# Fitting an antibody to a charged face of a Fur regulator

How does an antibody grip a surface that mixes charges, small polar groups and exposed carbon? Every polar group it buries gives up water and needs a new partner, while nonpolar patches need a matching shape. That is the problem posed by this site on a Fur family transcriptional regulator from Lentilactobacillus.

Target sequence: MPAAIEQATKVLKENNFKITKQRRAMIEFLVGTATHKFVEVTSIDDFMRKTFPNMSHNTIYRNISEFANLGIVERQVQGDRASVKFQCDFQHEHHHHFICSNCGKVIELKDCPLSPEITSQLAGCEVTGHLFQIYGLCPQCVNLMNN

Starting antibody Fv: VH: QVQLQQSDAELVKPGASVKISCKASGYTFTDLEIHWAKQKPEQGLEWIGYIDPEDGDTKYNEKFKGKATLTADKSSSTAYMQLNSLTSEDSAVYFCKRDDNEHWGQGTTLTVSS VL: DIQMTQSPASLSVSVGETVTITCRASENIFNAVAWYQQKQGKSPQLLVYAASNLADGVPSRFSGSGSGTQYSLKINSLQSEDFGSYYCQHFDILPETFGGGTRLEIK

A model of the two together, with the target as the first chain:
Amino acid sequence: MPAAIEQATKVLKENNFKITKQRRAMIEFLVGTATHKFVEVTSIDDFMRKTFPNMSHNTIYRNISEFANLGIVERQVQGDRASVKFQCDFQHEHHHHFICSNCGKVIELKDCPLSPEITSQLAGCEVTGHLFQIYGLCPQCVNLMNN
Amino acid sequence: QVQLQQSDAELVKPGASVKISCKASGYTFTDLEIHWAKQKPEQGLEWIGYIDPEDGDTKYNEKFKGKATLTADKSSSTAYMQLNSLTSEDSAVYFCKRDDNEHWGQGTTLTVSS
Amino acid sequence: DIQMTQSPASLSVSVGETVTITCRASENIFNAVAWYQQKQGKSPQLLVYAASNLADGVPSRFSGSGSGTQYSLKINSLQSEDFGSYYCQHFDILPETFGGGTRLEIK
Repeated sequence: MPAAIEQATKVLKENNFKITKQRRAMIEFLVGTATHKFVEVTSIDDFMRKTFPNMSHNTIYRNISEFANLGIVERQVQGDRASVKFQCDFQHEHHHHFICSNCGKVIELKDCPLSPEITSQLAGCEVTGHLFQIYGLCPQCVNLMNN
Repeated sequence: QVQLQQSDAELVKPGASVKISCKASGYTFTDLEIHWAKQKPEQGLEWIGYIDPEDGDTKYNEKFKGKATLTADKSSSTAYMQLNSLTSEDSAVYFCKRDDNEHWGQGTTLTVSS
Repeated sequence: DIQMTQSPASLSVSVGETVTITCRASENIFNAVAWYQQKQGKSPQLLVYAASNLADGVPSRFSGSGSGTQYSLKINSLQSEDFGSYYCQHFDILPETFGGGTRLEIK
């Protein structure tokens, strides 16, 4: 069994979540498809409903929200589509992404862009969140276009 | 057929308690959480909380902690909501629903007369 | 708590018109939104789940859209049976919250 599945299972147990067949199947799917890219929630929903026909759509979306709150997955919206990526390492600080527009490759960024220079411009404001993504071409895709 | 049948309307005095039932049929009762919501005519719908009938685990909207107590009885496939220390502000229609949002009880009207 | 701001609060329209109802979430809810129709004296009935997925048996003149913090329910070619109240609800993080509702009335 891959170490990533066991790490996610451990996080769930430590936070008093039951390890159901449904939660395990969802984690296995995410590890297999979403470790290196964002995958649409509708794809997760389709997989889960084919495997567990009685599972509600709301339960699937709630499980994804629970996983995100526990740091097991990261969520984003791109255009009209909600998508998730599996977290490979639960002990790193919160990260931001570069996303290759051609192949979907994700490069983790360790620094938070919300700096004192930016937050000082928001004096008196209550900041409730932010989104930071960089889009472009990864080195492999740049090389393909230059050759 | 999935059905959630709620108990009849209640007329109660301020300070009393009431227990509203929600009897499930047509599916395995322990498969999905049961949620409760409050609806007043001018204030719309408010989520109260849910119960997982499998193990009795509950989650509450903070606004209703101390007001509402959710329980479930596996043997009768019935979820319950007890409302305590009733005031006129508790007068509303109360619904149970499955976690899937597709199956709702018919509603139970609670009237707290002063 | 995530607040759902629904607009308009009421709307008078004629049969055959196209109607759009909107909900704005105070935070990103990642398409975890449901839309309901409620007839007077009845329980809510699910129209749309997960922002854009039509529930079984709901006419195709209904559609949901949106992402992030902005969501909409659209009714094309309004029919006489479509009058009533409409609610959005998020189911992302607890507590779940509902929009204030939209009363759709015949003009």

The site spans a helical stretch of the target, including H57, N58, Y61, R62 and S65, and a strand region around R75 and A82. Antibody residues are labelled heavy or light and numbered sequentially along each chain; unlabelled residues belong to the target.

Nothing here was measured: structures and outcomes alike come from a structure prediction model. Each variant is built on the best design so far, the incumbent, and compared with it.

## The light chain along the strands

Problem: What happens when light F30->L in CDR-L1 is combined with the framework swap light Y49->M?

Solution: The pair is predicted to diminish binding. Light F30 lies across R75, Q76 and V77, whereas leucine reaches R75 and A82. Methionine touches H57 and N58 but loses the tyrosine's hydrogen bond to H57. Either swap could be responsible, and the starting design stays.

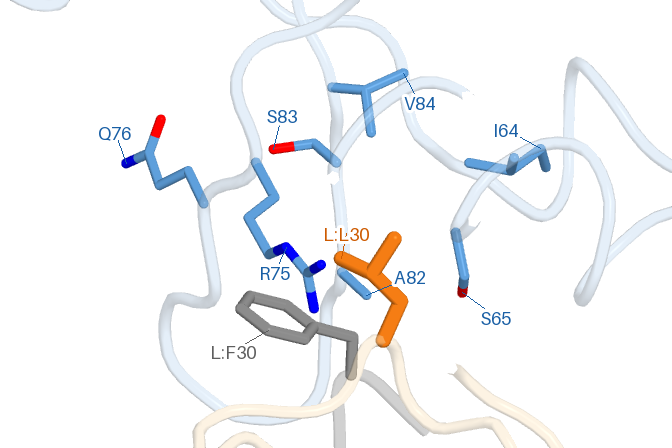
Light F30->L near R75, Q76 and A82, with the old side chain gray, the new one orange and target residues blue. In every panel, a dashed line is a polar contact in that particular model; some don't hold up in repeat predictions, and the text doesn't count them.

Problem: How does light N31->R, also in CDR-L1, fare?

Solution: It is predicted to be neutral. Arginine keeps the hydrogen bond to the D80 backbone and adds a salt bridge with D80, but light S67 loses its packing there and the contact with A82 goes. These changes may cancel, and the swap is not kept.

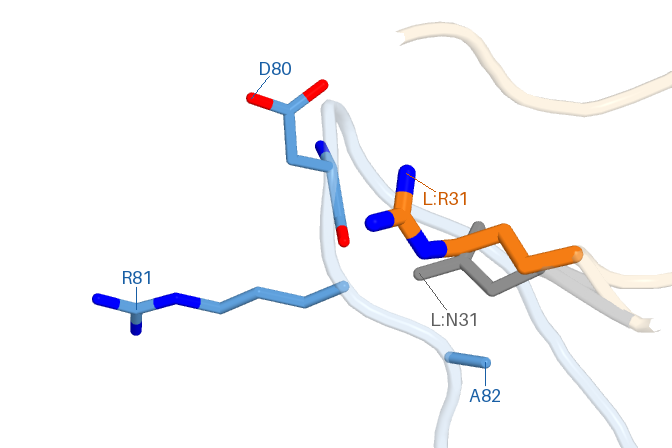
Light N31->R beside D80, R81 and A82.

Problem: What does light F30->H do on its own?

Solution: The modelled interaction gets weaker. Histidine hydrogen-bonds to R75 but no longer covers Q76 or V77, and light S67 loses hold of G79 and D80. The smaller, more polar ring seems a poor trade for broad packing, so phenylalanine stays.

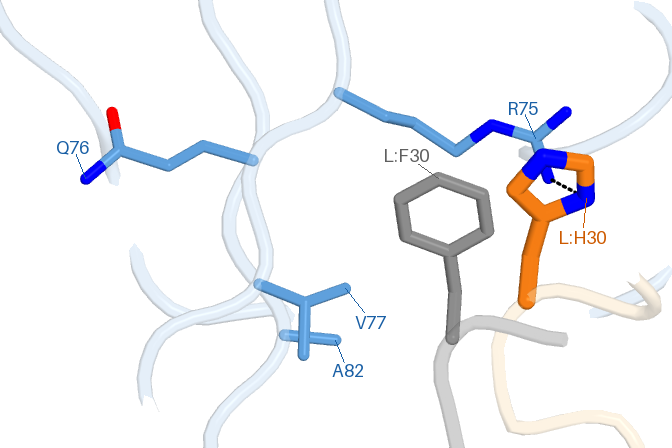
Light F30->H with R75, Q76, V77 and A82.

## CDR-H3 at the helix

Problem: What follows from heavy D99->N?

Solution: This swap is predicted to boost binding, and it gives a new incumbent. The aspartate bonds to T59 and the salt-bridge partner R62, with its backbone holding N58. Asparagine keeps the T59 and N58 hydrogen bonds and adds one to S56. R62 loses its salt bridges to both this position and light E96, but now rests against heavy Y50. A neutral amide, which can donate as well as accept hydrogen bonds, may suit these target hydroxyls better.

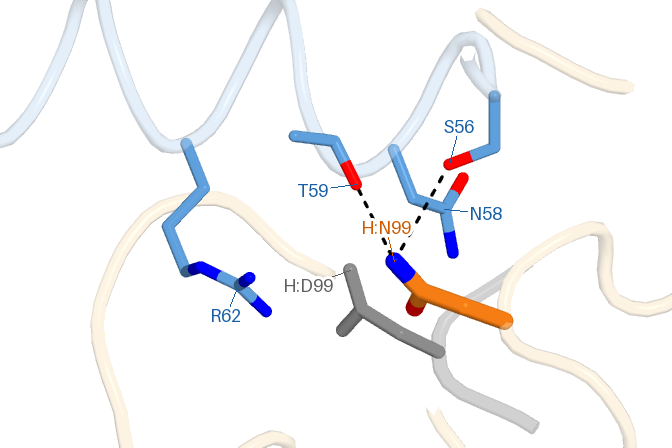
Heavy D99->N among S56, N58, T59 and R62.

## Light chain loops, from D80 to S65

Problem: With heavy N99 in place, what does light N31->R do?

Solution: Here it is predicted to be deleterious, and it is dropped. Arginine again bonds to the D80 backbone and trades the A82 contact for D80, now touching R81 too, but forms no salt bridge. Without that compensation, a positive charge near R81 may be a liability.

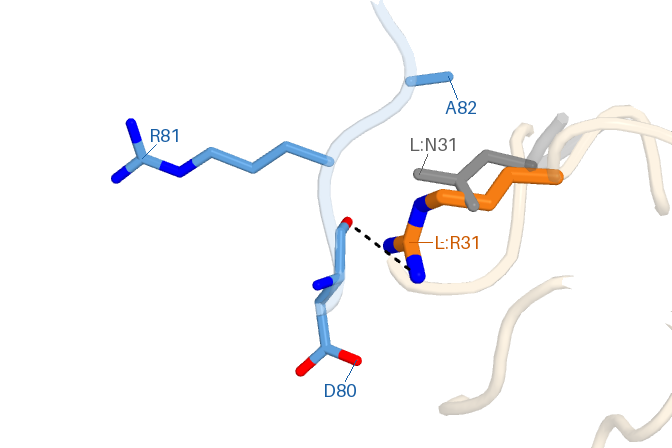
Light N31->R near D80, R81 and A82, in the heavy N99 background.

Problem: How does the interface respond to light E96->Y in CDR-L3?

Solution: The modelled interaction gets much weaker. The glutamate has no steady target contact in this incumbent. Tyrosine does reach R62, but light F91 loses its contact with Y61. The bulky ring may disturb its neighbor, and it also removes a negative charge near R62. Glutamate stays.

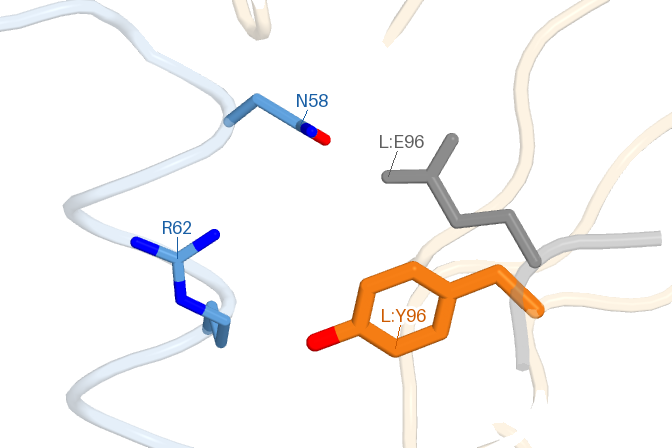
Light E96->Y near N58 and R62.

Problem: What is the effect of light A32->D in CDR-L1?

Solution: It is predicted to impair binding severely and is discarded. Alanine sits against Y61. With aspartate, the model cannot place the complex with confidence, so its contacts are unknown. Pressing a larger, charged group against that ring is a plausible cause.

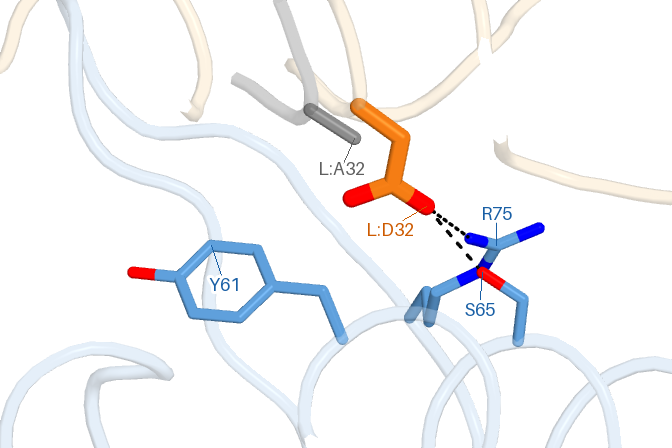
Light A32->D with Y61, S65 and R75.

Problem: And light I93->N, in CDR-L3?

Solution: It is predicted to be beneficial and joins the incumbent. Isoleucine only grazes S65 and N69, and asparagine merely brushes S65. The gains appear nearby: light D92 hydrogen-bonds to S65, and light E96 recovers its salt bridge with R62. The effect therefore looks indirect, perhaps through how the loop settles.

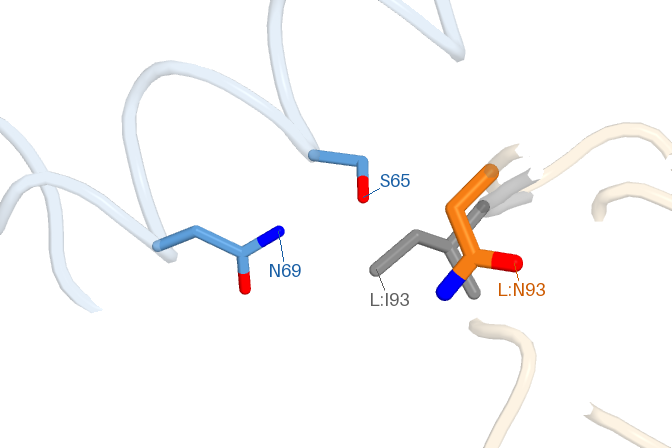
Light I93->N beside S65 and N69.

## Rings at the interface and acids around it

Problem: What comes of pairing heavy D55->P in CDR-H2 with light F91->W in CDR-L3?

Solution: Together they are predicted to diminish binding sharply. Proline gives up the aspartate's salt bridge with K18. Tryptophan keeps the packing against N58 and Y61 and adds a hydrogen bond to N58. Light N93 gains bonds to S65 and N69, but the light D92 bond to S65 and the light E96 bridge to R62 vanish. The blame cannot be divided, and neither swap is kept.

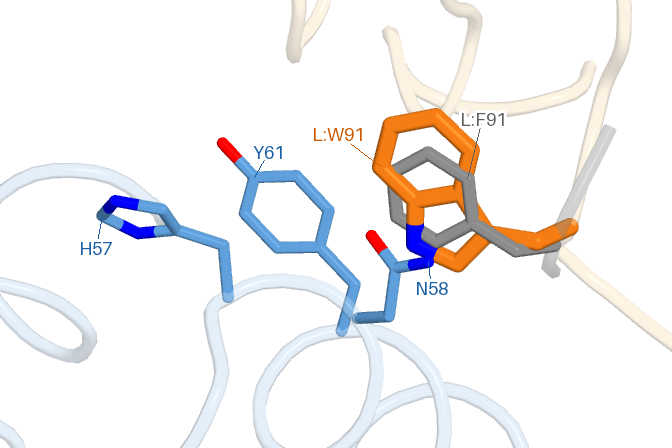
Light F91->W with H57, N58 and Y61.

Problem: How does light F30->Y compare with the incumbent?

Solution: Predicted binding is essentially unchanged. Tyrosine covers R75, Q76 and V77 just as phenylalanine does, suggesting that the shared ring does the work. The incumbent stands.

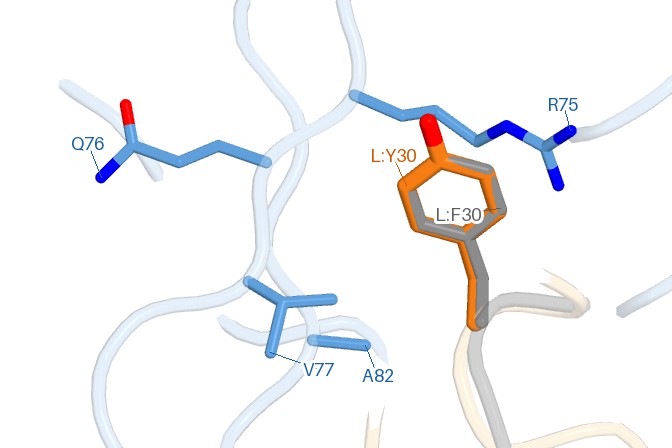
Light F30->Y against R75, Q76, V77 and A82.

Problem: What does light Y49->F change?

Solution: The swap is predicted to be neutral and is not adopted. The ring still rests on H57, though the hydrogen bond leaves with the hydroxyl. That bond apparently contributes little in this design.

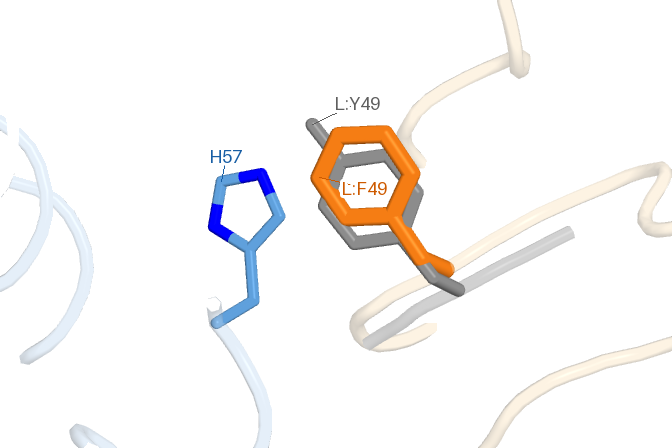
Light Y49->F next to H57.

Problem: How does light F30->V fare?

Solution: It is predicted to be strongly deleterious. Like leucine, valine touches R75 and A82 but misses Q76 and V77; heavy Y50 also loses contact with R62. A short, branched side chain seems unable to span the strand, so phenylalanine remains.

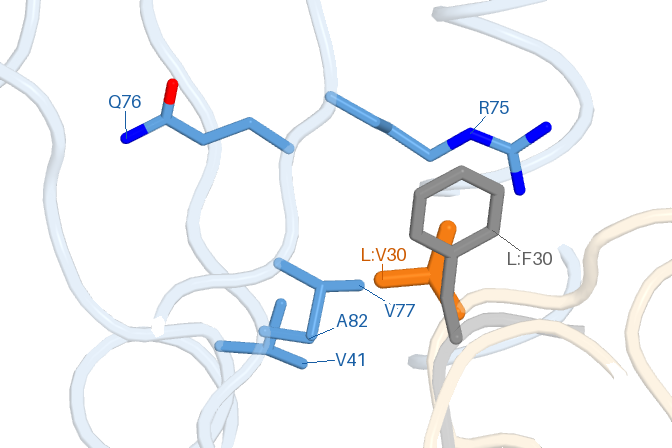
Light F30->V near R75, Q76, V77 and A82.

Problem: What about heavy D57->E in CDR-H2?

Solution: The modelled interaction is about as strong as before. Neither acid holds a steady target contact, so the extra length finds no partner. Heavy Y50 slips off R62 at no evident cost, and the incumbent stays.

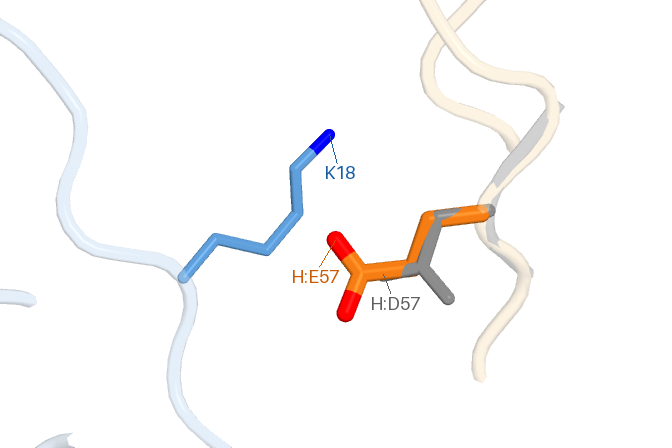
Heavy D57->E in the vicinity of K18.

Problem: What happens with heavy D100->S in CDR-H3?

Solution: The predicted effect is neutral. Both side chains only skim S56, so the charge here seems dispensable. The swap is not carried forward.

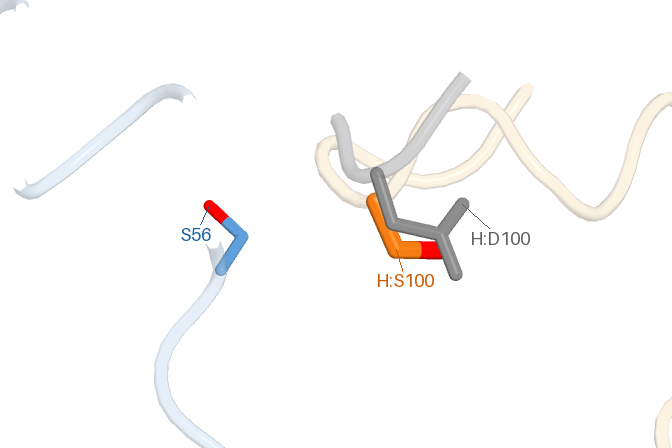
Heavy D100->S beside S56.

## CDR-L1 and CDR-L2

Problem: What results from light N31->D together with light A50->P?

Solution: The pair is predicted to improve binding, and both swaps are kept. Aspartate still touches A82, and its hydrogen bond goes to the backbone of A82 instead of D80. Proline extends alanine's contact with Y61 to include H57, plausibly because its ring offers more nonpolar surface. Light Y49 gains packing and hydrogen bonds with N58, while light S67 loses its bond to G79. Neither swap is tested alone, so the credit belongs to the pair.

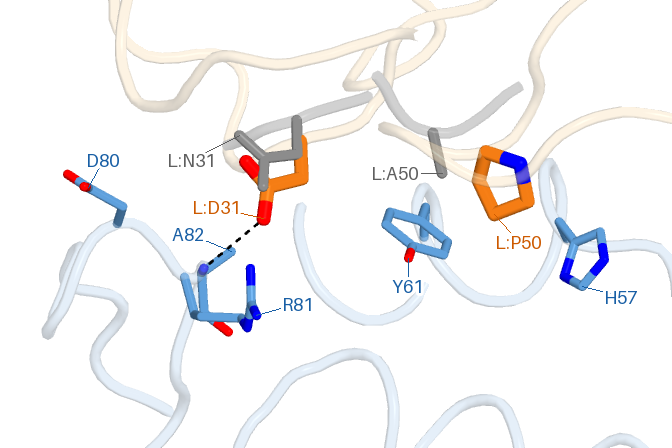
Light N31->D and light A50->P with H57, Y61, D80, R81 and A82.

## The complete interface

The best design carries heavy D99->N with light N31->D, A50->P and I93->N. It is predicted to bind far better than the starting antibody, and its interface is modelled with confidence.

Final sequence: VH: QVQLQQSDAELVKPGASVKISCKASGYTFTDLEIHWAKQKPEQGLEWIGYIDPEDGDTKYNEKFKGKATLTADKSSSTAYMQLNSLTSEDSAVYFCKRNDNEHWGQGTTLTVSS VL: DIQMTQSPASLSVSVGETVTITCRASENIFDAVAWYQQKQGKSPQLLVYPASNLADGVPSRFSGSGSGTQYSLKINSLQSEDFGSYYCQHFDNLPETFGGGTRLEIK

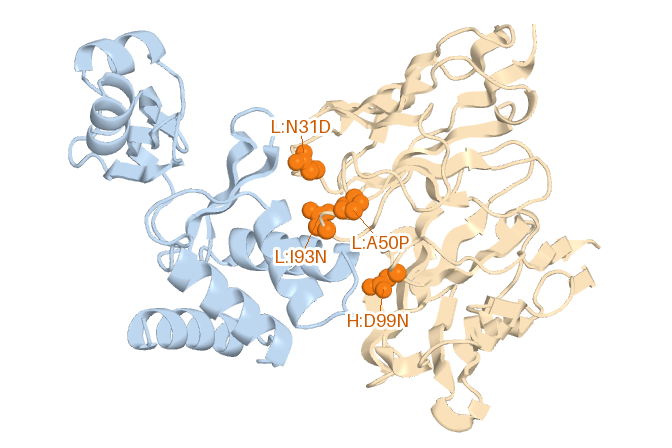
The final complex, with the target pale blue, the antibody pale orange and the side chains that differ from the start as orange spheres.

## What this target wants

On the strand, the predictions favor a broad aromatic ring, phenylalanine or tyrosine, at light 30 across R75, Q76 and V77. Around Y61 they favor nonpolar packing from light A32, P50 and F91, with a ring at light 49 against H57. Light P50 and the A82-facing light D31 are supported only as a pair.

Along the helix, they favor neutral amides: heavy N99 bonds to S56 and T59, heavy N101 holds N58, and light N93 seems to help its neighbors engage. Acids meet the target's positive charges in the final model, with heavy E33 and light E96 at R62, light D92 at R75 and heavy D55 at K18, though most are not tested individually. Heavy 57 and 100 tolerate the swaps tried.

The predictions argue against histidine or valine at light 30, arginine at light 31, aspartate at light 32, tyrosine at light 96, and the combination of heavy P55 with light W91. A new hydrogen bond or salt bridge is not enough for them to favor a swap, especially when it costs existing packing.